# Minibinder mutations against avian interleukin-22 receptor subunit alpha-2

The target was interleukin-22 receptor subunit alpha-2, isoform X2, from birds (Aves), possibly a single domain of it.

Target sequence: MRRIMLSFLCLLMHLLQVETTSLLVLENQDLQDSIKPQKVEFHSLNFNTTLHWQPGWAREARDALYFVQYKVYGQSTWQNKDDCWGIPSRVCDLTHETSDIQEPYYGRVRATLAGVYSSWSLSCRFTPWRETMVGPPMVTVVHSNKSIIVKLQAPQSPYKRKRGSKITMTNYYDLLYQVFIINNLLDER

Starting binder sequence: MSFEPPFTDRKESDYVRGESAEIKFILTDEDLSLENDPFTIKAFLYYKNPDDPDKIKKSFIEIEV

Backbone model:
């Protein structure tokens, strides 16, 4: 009778320990999921390329810090972006890291809060040449007595030639311009 | 109808290519009579979609004169 009661108490203590461990694992997984960055995506304008994301769904995720990695498609090793290592902001400049404009890239972001790290959130594949937005043109307006002269220049890229001059977007795309002059009051009719 | 009303609400240029462009608009007396209101200059840039060359992408900037 006493040996049966001792075996029963050992079983009960073991079941309580297993149940407590399971609850702690579930709580830690909930926090990891709750701070995981959302909607990781590239934005690119004239090859000025940034990685953007949203915080995790939990209210506390607004206080998280973020870590950014990137790689070229097909590489096995992710590269750290040192300037985006433990940052409070939700944007990371990858302009120079994406300078091979015909290569497809991936970015990924993880969050940390209160000593807990999320899993990595992955961007879609991004190819700068295919996906960058181009424009708007640079505009100078000269108004004279009976004429308006509109001077247009191609947008600049962030890349420079060896001699230091900037490379404009006409080196990458065939650019076509059109100009309108509009009187807004008559246009409403 | 024996007449059409004059077009006074906007002017448009032809398409122009290159690193830079210069476009001159000549204003009529009617255009000058409306100059109490600001004109809006809208400059468009067009380029082919690299993924679908049958599609054109555009961007623009507006300037009030």
């Amino acid at each position: 009778m006493r040996r049966i009661m001792l075996s029963f108490l050992c079983l009960l203590m073991h079941l309580l320990q297993v149940e407590t461990t399971s609850l702690l694992v579930l709580e830690n997984q909930d926090l990891q999921d709750s701070i995981k960055p959302q909607k990781v995506e590239f934005h690119s304008l004239n090859f000025n390329t940034t990685l953007h994301w949203q915080p995790g769904w939990a209210r506390e995720a607004r206080d998280a810090l973020y870590f950014v990695q990137y790689k070229v498609y097909g590489q096995s090793t992710w590269q750290n972006k040192d300037d985006c290592w433990g940052i409070p902001s939700r944007v990371c400049d990858l302009t120079h890291e994406t300078s091979d404009i015909q290569e497809p890239y991936y970015g990924r972001v993880r969050a940390t809060l209160a000593g807990v790290y999320s899993s990595w959130s992955l961007s879609c594949r991004f190819t700068p040449w295919r996906e960058t937005m181009v424009g708007p043109p640079m505009v100078t307006v000269v108004h004279s007595n009976k004429s308006i002269i509109v001077k247009l220049q191609a947008p600049q890229s962030p890349y420079k030639r060896k001699r230091g001059s900037k490379i404009t977007m006409t080196n990458y795309y065939d650019l076509l311009y059109q100009v309108f002059i509009i009187n807004n009051l008559l246009d409403e009719r | 109808m024996s007449f059409e009303p004059p077009f006074t609400d906007r002017k448009e240029s032809d398409y122009v290519r290159g690193e830079s462009a210069e476009i001159k608009f000549i204003l009529t007396d009617e255009d000058l009579s409306l100059e109490n209101d600001p004109f809006t200059i809208k400059a468009f840039l067009y380029y082919k979609n690299p993924d679908d060359p049958d599609k054109i992408k555009k961007s623009f900037i507006e300037i009030e004169v």

All structures were modeled, and every binding outcome is a prediction drawn from a modeled interface rather than a measurement.

## The binder's N-terminal loop

Round 1 put proline in place of Arg10 and threonine in place of Lys11. Computed binding went down, so the starting design remained the running best. Arg10 had rested against target Ile182, and Lys11 had shared a backbone hydrogen bond with target Ile181. Both contacts vanished, and Pro10 only grazed target Leu176. The loop's pairing with the target strand probably loosened, though neither mutation was tested alone.

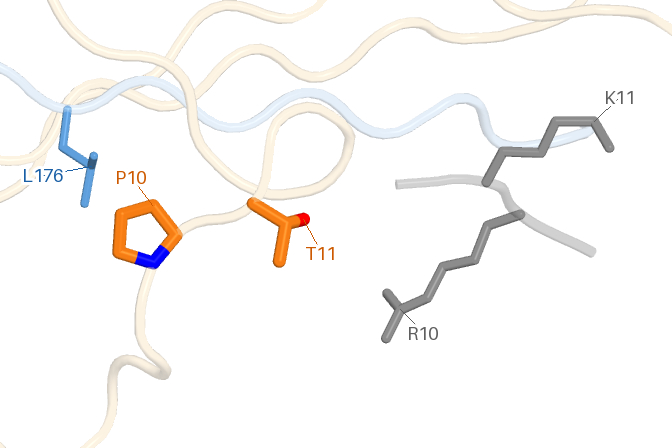
Proline for Arg10 and threonine for Lys11 near target Leu176, with old side chains gray, new ones orange and target residues blue. The close-ups each come from a single predicted structure, whose polar contacts are dashed; the text follows the consensus of the predictions, so the two can differ.

Round 2, isoleucine in place of Asp14, was disfavored by the calculation. Either side chain only brushed target Tyr177 and Gln178, but binder Asp9, Lys11 and Ser13 lost backbone hydrogen bonds to the target. The branched isoleucine may have altered the loop's shape.

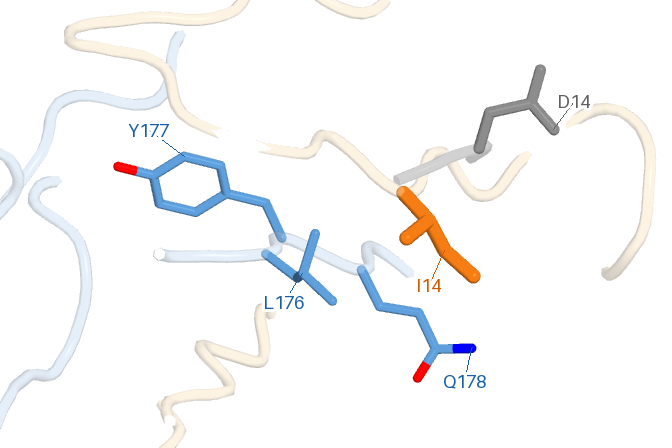
Isoleucine for Asp14, with target Leu176, Tyr177 and Gln178.

With tyrosine in place of Gly18, round 3 was inferior by the score. The glycine backbone had hydrogen-bonded to target Tyr177, which the new tyrosine hardly reached. Glycine allows backbone angles that other residues resist, and the loop may have needed that freedom.

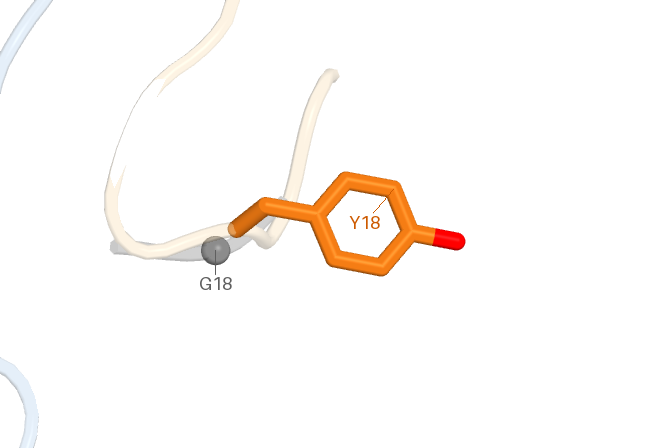
Tyrosine for Gly18, with no target residue close enough to draw.

## The hydrophobic face of the binder's strands

Round 4 combined tryptophan in place of Ile23 with isoleucine in place of Tyr46. Computed binding held about level, and the pair was not kept. Trp23 extended the original contact with target Val179 to Leu152, Tyr177 and Gln178. Ile46 kept its backbone bond to target Leu176 but lost the tyrosine's packing there and its hydrogen bond to target Gln178. Gain and loss may have canceled.

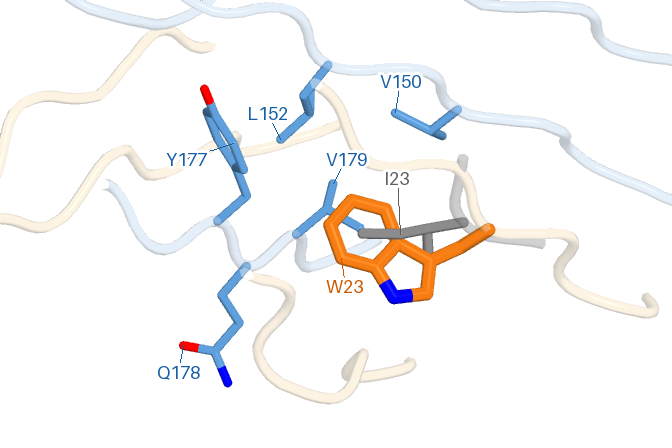
Tryptophan for Ile23, with target Val150, Leu152, Tyr177, Gln178 and Val179.

Leucine in place of Phe25 and tyrosine in place of Ile61, in round 5, were computed to be unfavorable. Phe25 had covered target Val150, Val179 and Ile181, whereas leucine reached only Ile181. Tyr61 retained contact with target Pro136, added Gly135 and hydrogen-bonded to the Val134 backbone. Poorer filling of the hydrophobic patch was a plausible cause, though this round could not separate the mutations.

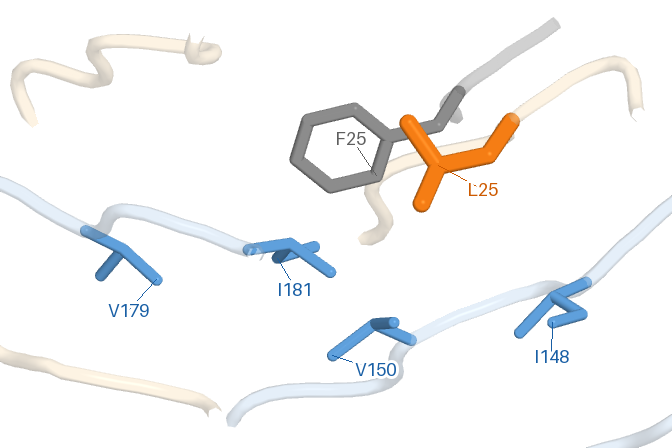
Leucine for Phe25, with target Ile148, Val150, Val179 and Ile181.

## Loops facing the target from Asp174 to Asp187

In round 6, tyrosine in place of Arg17 left the score essentially unchanged and was dropped. The tyrosine still lay against target Leu176 but gave up the salt bridge to target Asp174, suggesting that this charge pair was dispensable.

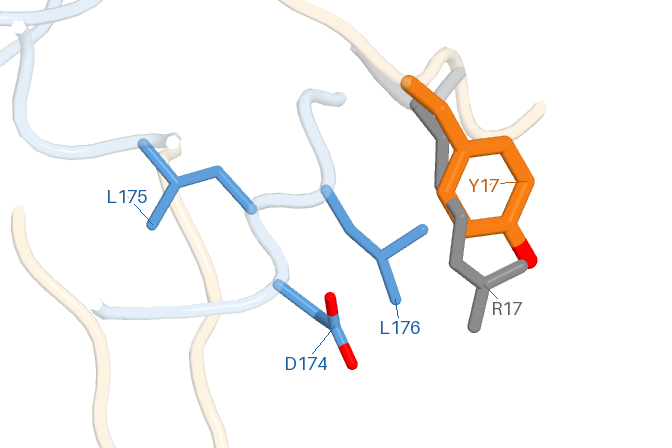
Tyrosine for Arg17, with target Asp174, Leu175 and Leu176.

Round 7, methionine in place of Val16, was favored by the calculation and became the running best. Valine had offered target Tyr177 only a backbone hydrogen bond. Methionine kept it and also packed against that residue, probably because its long, flexible side chain could reach farther. Along the same loop, binder Lys11 and Ser13 gained packing on target Ile181 and Val179, and Glu12 hydrogen-bonded to target Gln178.

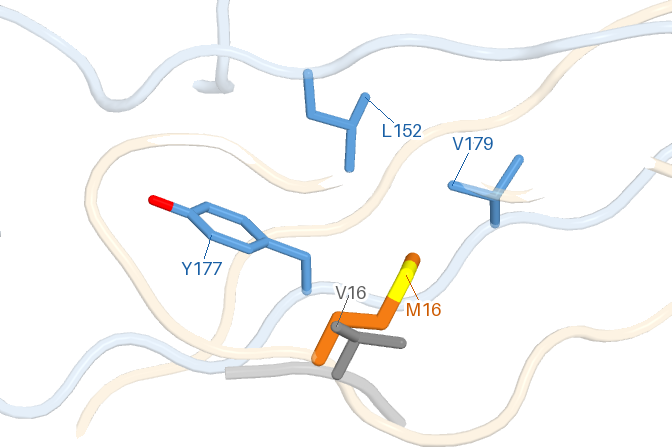
Methionine for Val16, with target Leu152, Tyr177 and Val179.

Lysine in place of Arg10 made little difference to computed binding in round 8 and was not retained. In the running best, Arg10 no longer had a stable target contact, and lysine preserved the charge without finding one.

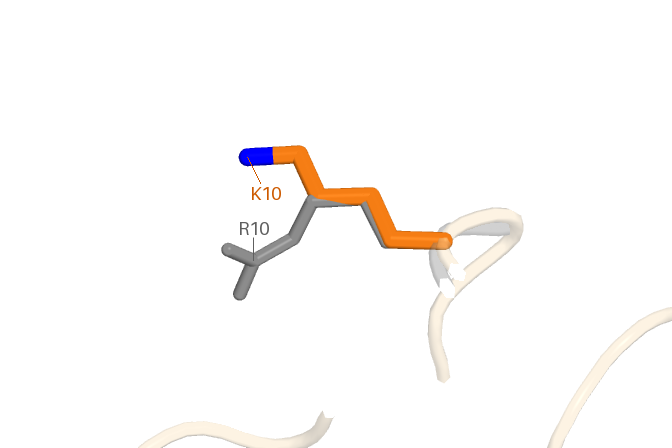
Lysine for Arg10, with no target residue close enough to draw.

Round 9 introduced valine in place of Leu34 and serine in place of Pro38. Computed binding went up, and both mutations joined Met16 in the running best. Leu34 had touched target Leu186, while Val34 met Leu185 as well. Ser38 kept proline's backbone bond to target Asn184 and added hydrogen bonding to it, which suits a small polar side chain beside an amide. Binder Lys11 also formed a salt bridge with target Asp187. Either mutation, or both, could have been responsible.

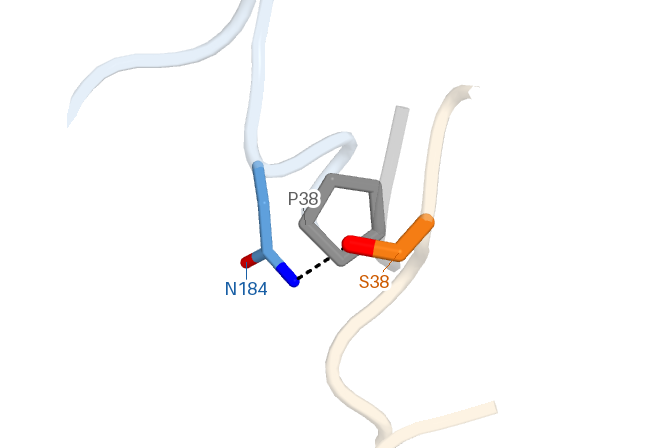
Serine for Pro38, with target Asn184.

Tyrosine in place of Lys11 made round 10 inferior by the score. It preserved the backbone bond and packing at target Ile181, but the neutral ring could not form the salt bridge to target Asp187. That loss may have contributed, although contacts also shifted elsewhere, with binder Ala21 no longer packing against target Leu152.

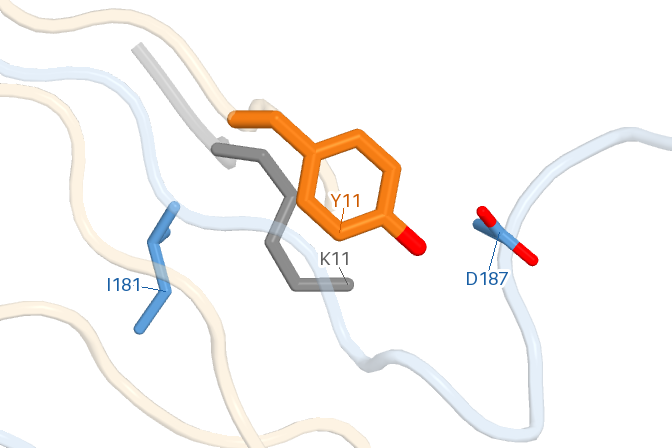
Tyrosine for Lys11, with target Ile181 and Asp187.

## Across the binder's sheet

Round 11 paired glutamate in place of Ser20 with valine in place of Leu45. The calculation was roughly indifferent, and the running best stood. Position 20 only skimmed target Leu152 and Gln153 with either residue. The shorter Val45 held on to target Leu175 and Tyr177 but lost Val134, Pro137 and Pro155. The contacts did not explain why this cost so little.

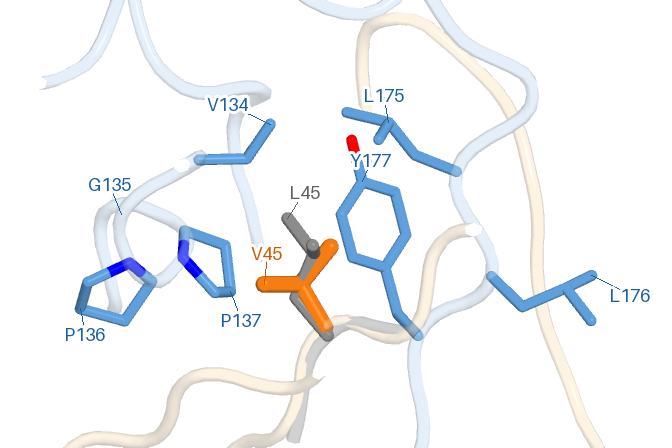
Valine for Leu45, with target Val134 through Pro137 and Leu175 through Tyr177.

Isoleucine in place of Glu62, in round 12, was computed to be about neutral and was set aside. Neither residue engaged the target consistently. The salt bridge from binder Lys11 to target Asp187 disappeared here too, so its loss alone probably did not account for round 10.

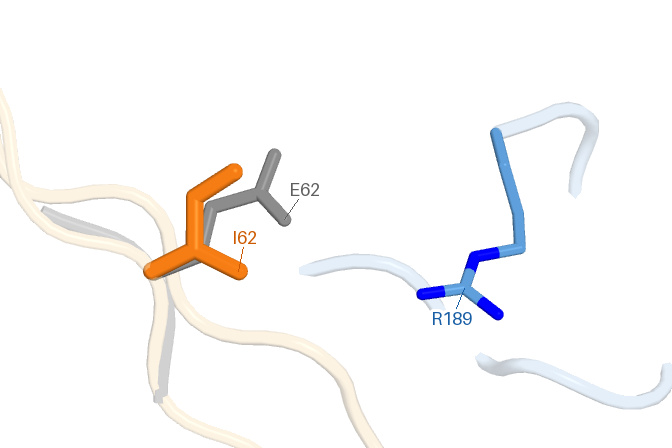
Isoleucine for Glu62, with target Arg189.

The score also stayed about even in round 13, with tyrosine in place of Phe44, and phenylalanine remained. Both residues made a backbone bond to target Gln178 and lay against target Phe180. The added hydroxyl found no target partner.

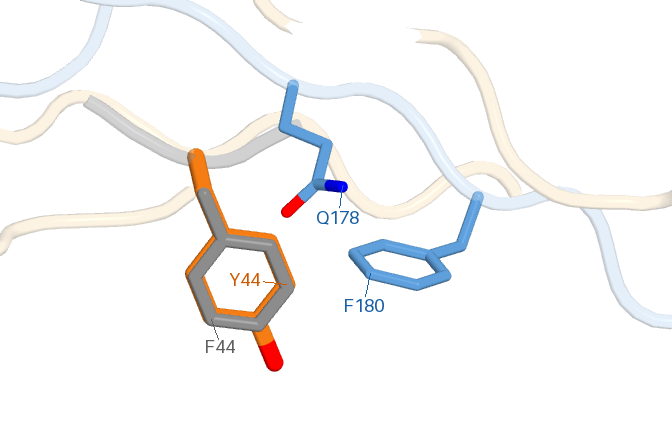
Tyrosine for Phe44, with target Gln178 and Phe180.

## Around target Tyr177, Val179 and Ile181

Round 14 placed alanine in place of Met16, and computed binding fell. The backbone bond to target Tyr177 survived, but the packing did not. The loop's pairing also slipped, with binder Glu12 replacing Lys11 as the backbone partner of target Ile181. Together with the valine comparison, this suggested that position 16 benefited from a side chain long enough to reach Tyr177.

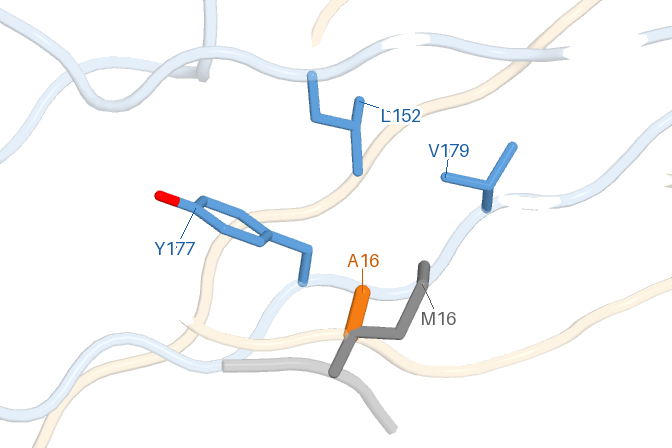
Alanine for Met16, with target Leu152, Tyr177 and Val179.

In round 15, tyrosine in place of Lys11 together with glutamine in place of Glu30 was disfavored by the calculation. Tyr11 again kept its contacts with target Ile181 and lacked the salt bridge to target Asp187. Gln30 rested on target Leu186 just as glutamate had. Since tyrosine alone had been unfavorable, it was the likelier cause.

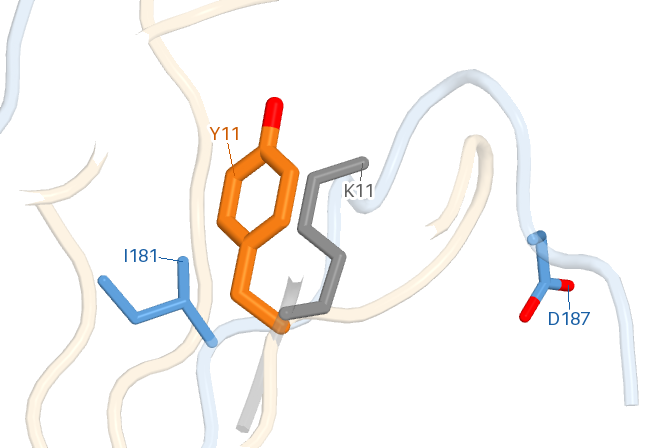
Tyrosine for Lys11, with target Ile181 and Asp187.

Histidine in place of Phe25 was computed to be unfavorable in round 16. Like leucine earlier, it retained the backbone bond to target Ile148 and the packing on Ile181 while losing Val150 and Val179. This single mutation strengthened the inference that the patch preferred a large nonpolar ring to a smaller or more polar side chain.

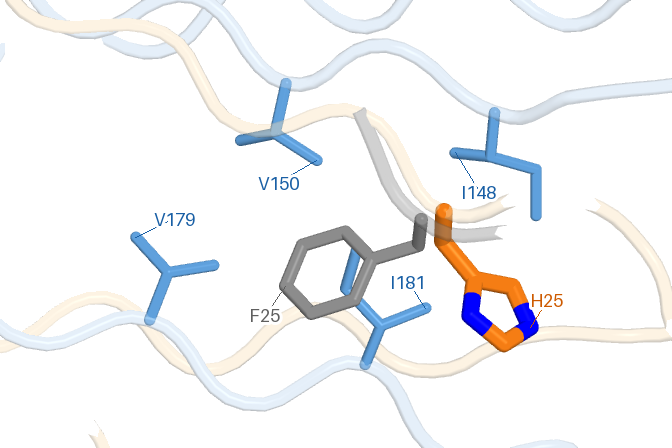
Histidine for Phe25, with target Ile148, Val150, Val179 and Ile181.

Round 17, with threonine in place of Lys11 and aspartate in place of Glu12, was inferior by the score. Lys11's contacts with target Ile181 and Asp187 were lost, as were Glu12's hydrogen bond to target Gln178 and packing on Phe180. Both shorter replacements merely grazed target Phe180. The loop appeared to have loosened, but the blame could not be divided between them.

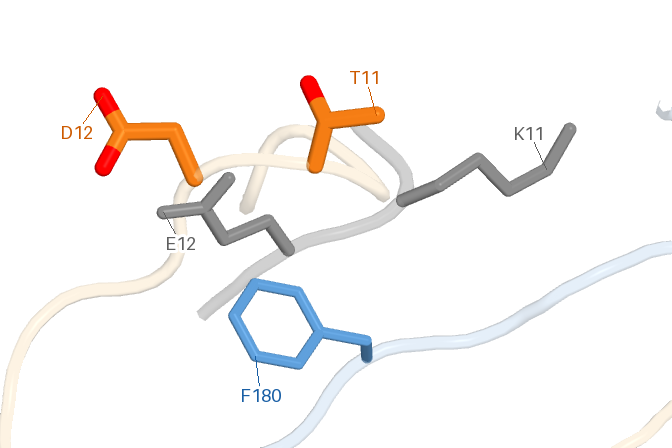
Threonine for Lys11 and aspartate for Glu12, with target Phe180.

## What this target wants from a binder

The best design overall came from round 9 and carried methionine in place of Val16, valine in place of Leu34 and serine in place of Pro38. It was far superior to the start by the score, and its interface was predicted with confidence.

Final binder sequence: MSFEPPFTDRKESDYMRGESAEIKFILTDEDLSVENDSFTIKAFLYYKNPDDPDKIKKSFIEIEV

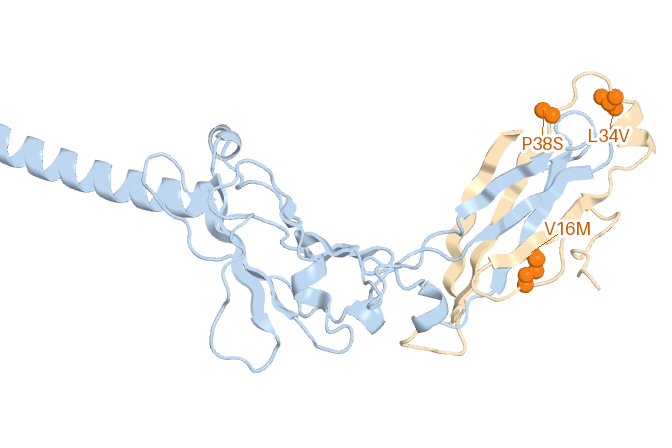
The final complex, with the target pale blue, the binder pale orange and side chains that differ from the start as orange spheres.

The predictions favored a binder that paired backbone to backbone with the target's strands. Binder positions 11, 13 and 16 followed target Ile181, Val179 and Tyr177. Positions 19 to 27 ran along target Ala154 to Lys146, and positions 38 to 46 along target Asn184 to Leu176.

Among side chains, the calculation preferred phenylalanine at binder position 25, covering target Val150, Val179 and Ile181, and a long hydrophobic methionine at 16, against target Tyr177. It favored lysine at 11, near target Ile181 and Asp187. Small nonpolar Val34, beside target Leu185 and Leu186, and polar Ser38, beside target Asn184, were favored as a pair. Binder positions 10, 17, 44 and 62 tolerated the single mutations tried there.

The predictions argued against shrinking binder Met16 or Phe25, replacing Lys11, or putting isoleucine at 14 or tyrosine at 18. Disfavored mutations often disturbed the N-terminal loop's backbone bonds to the target, so even residues with little direct contact appeared to matter for keeping that loop in place.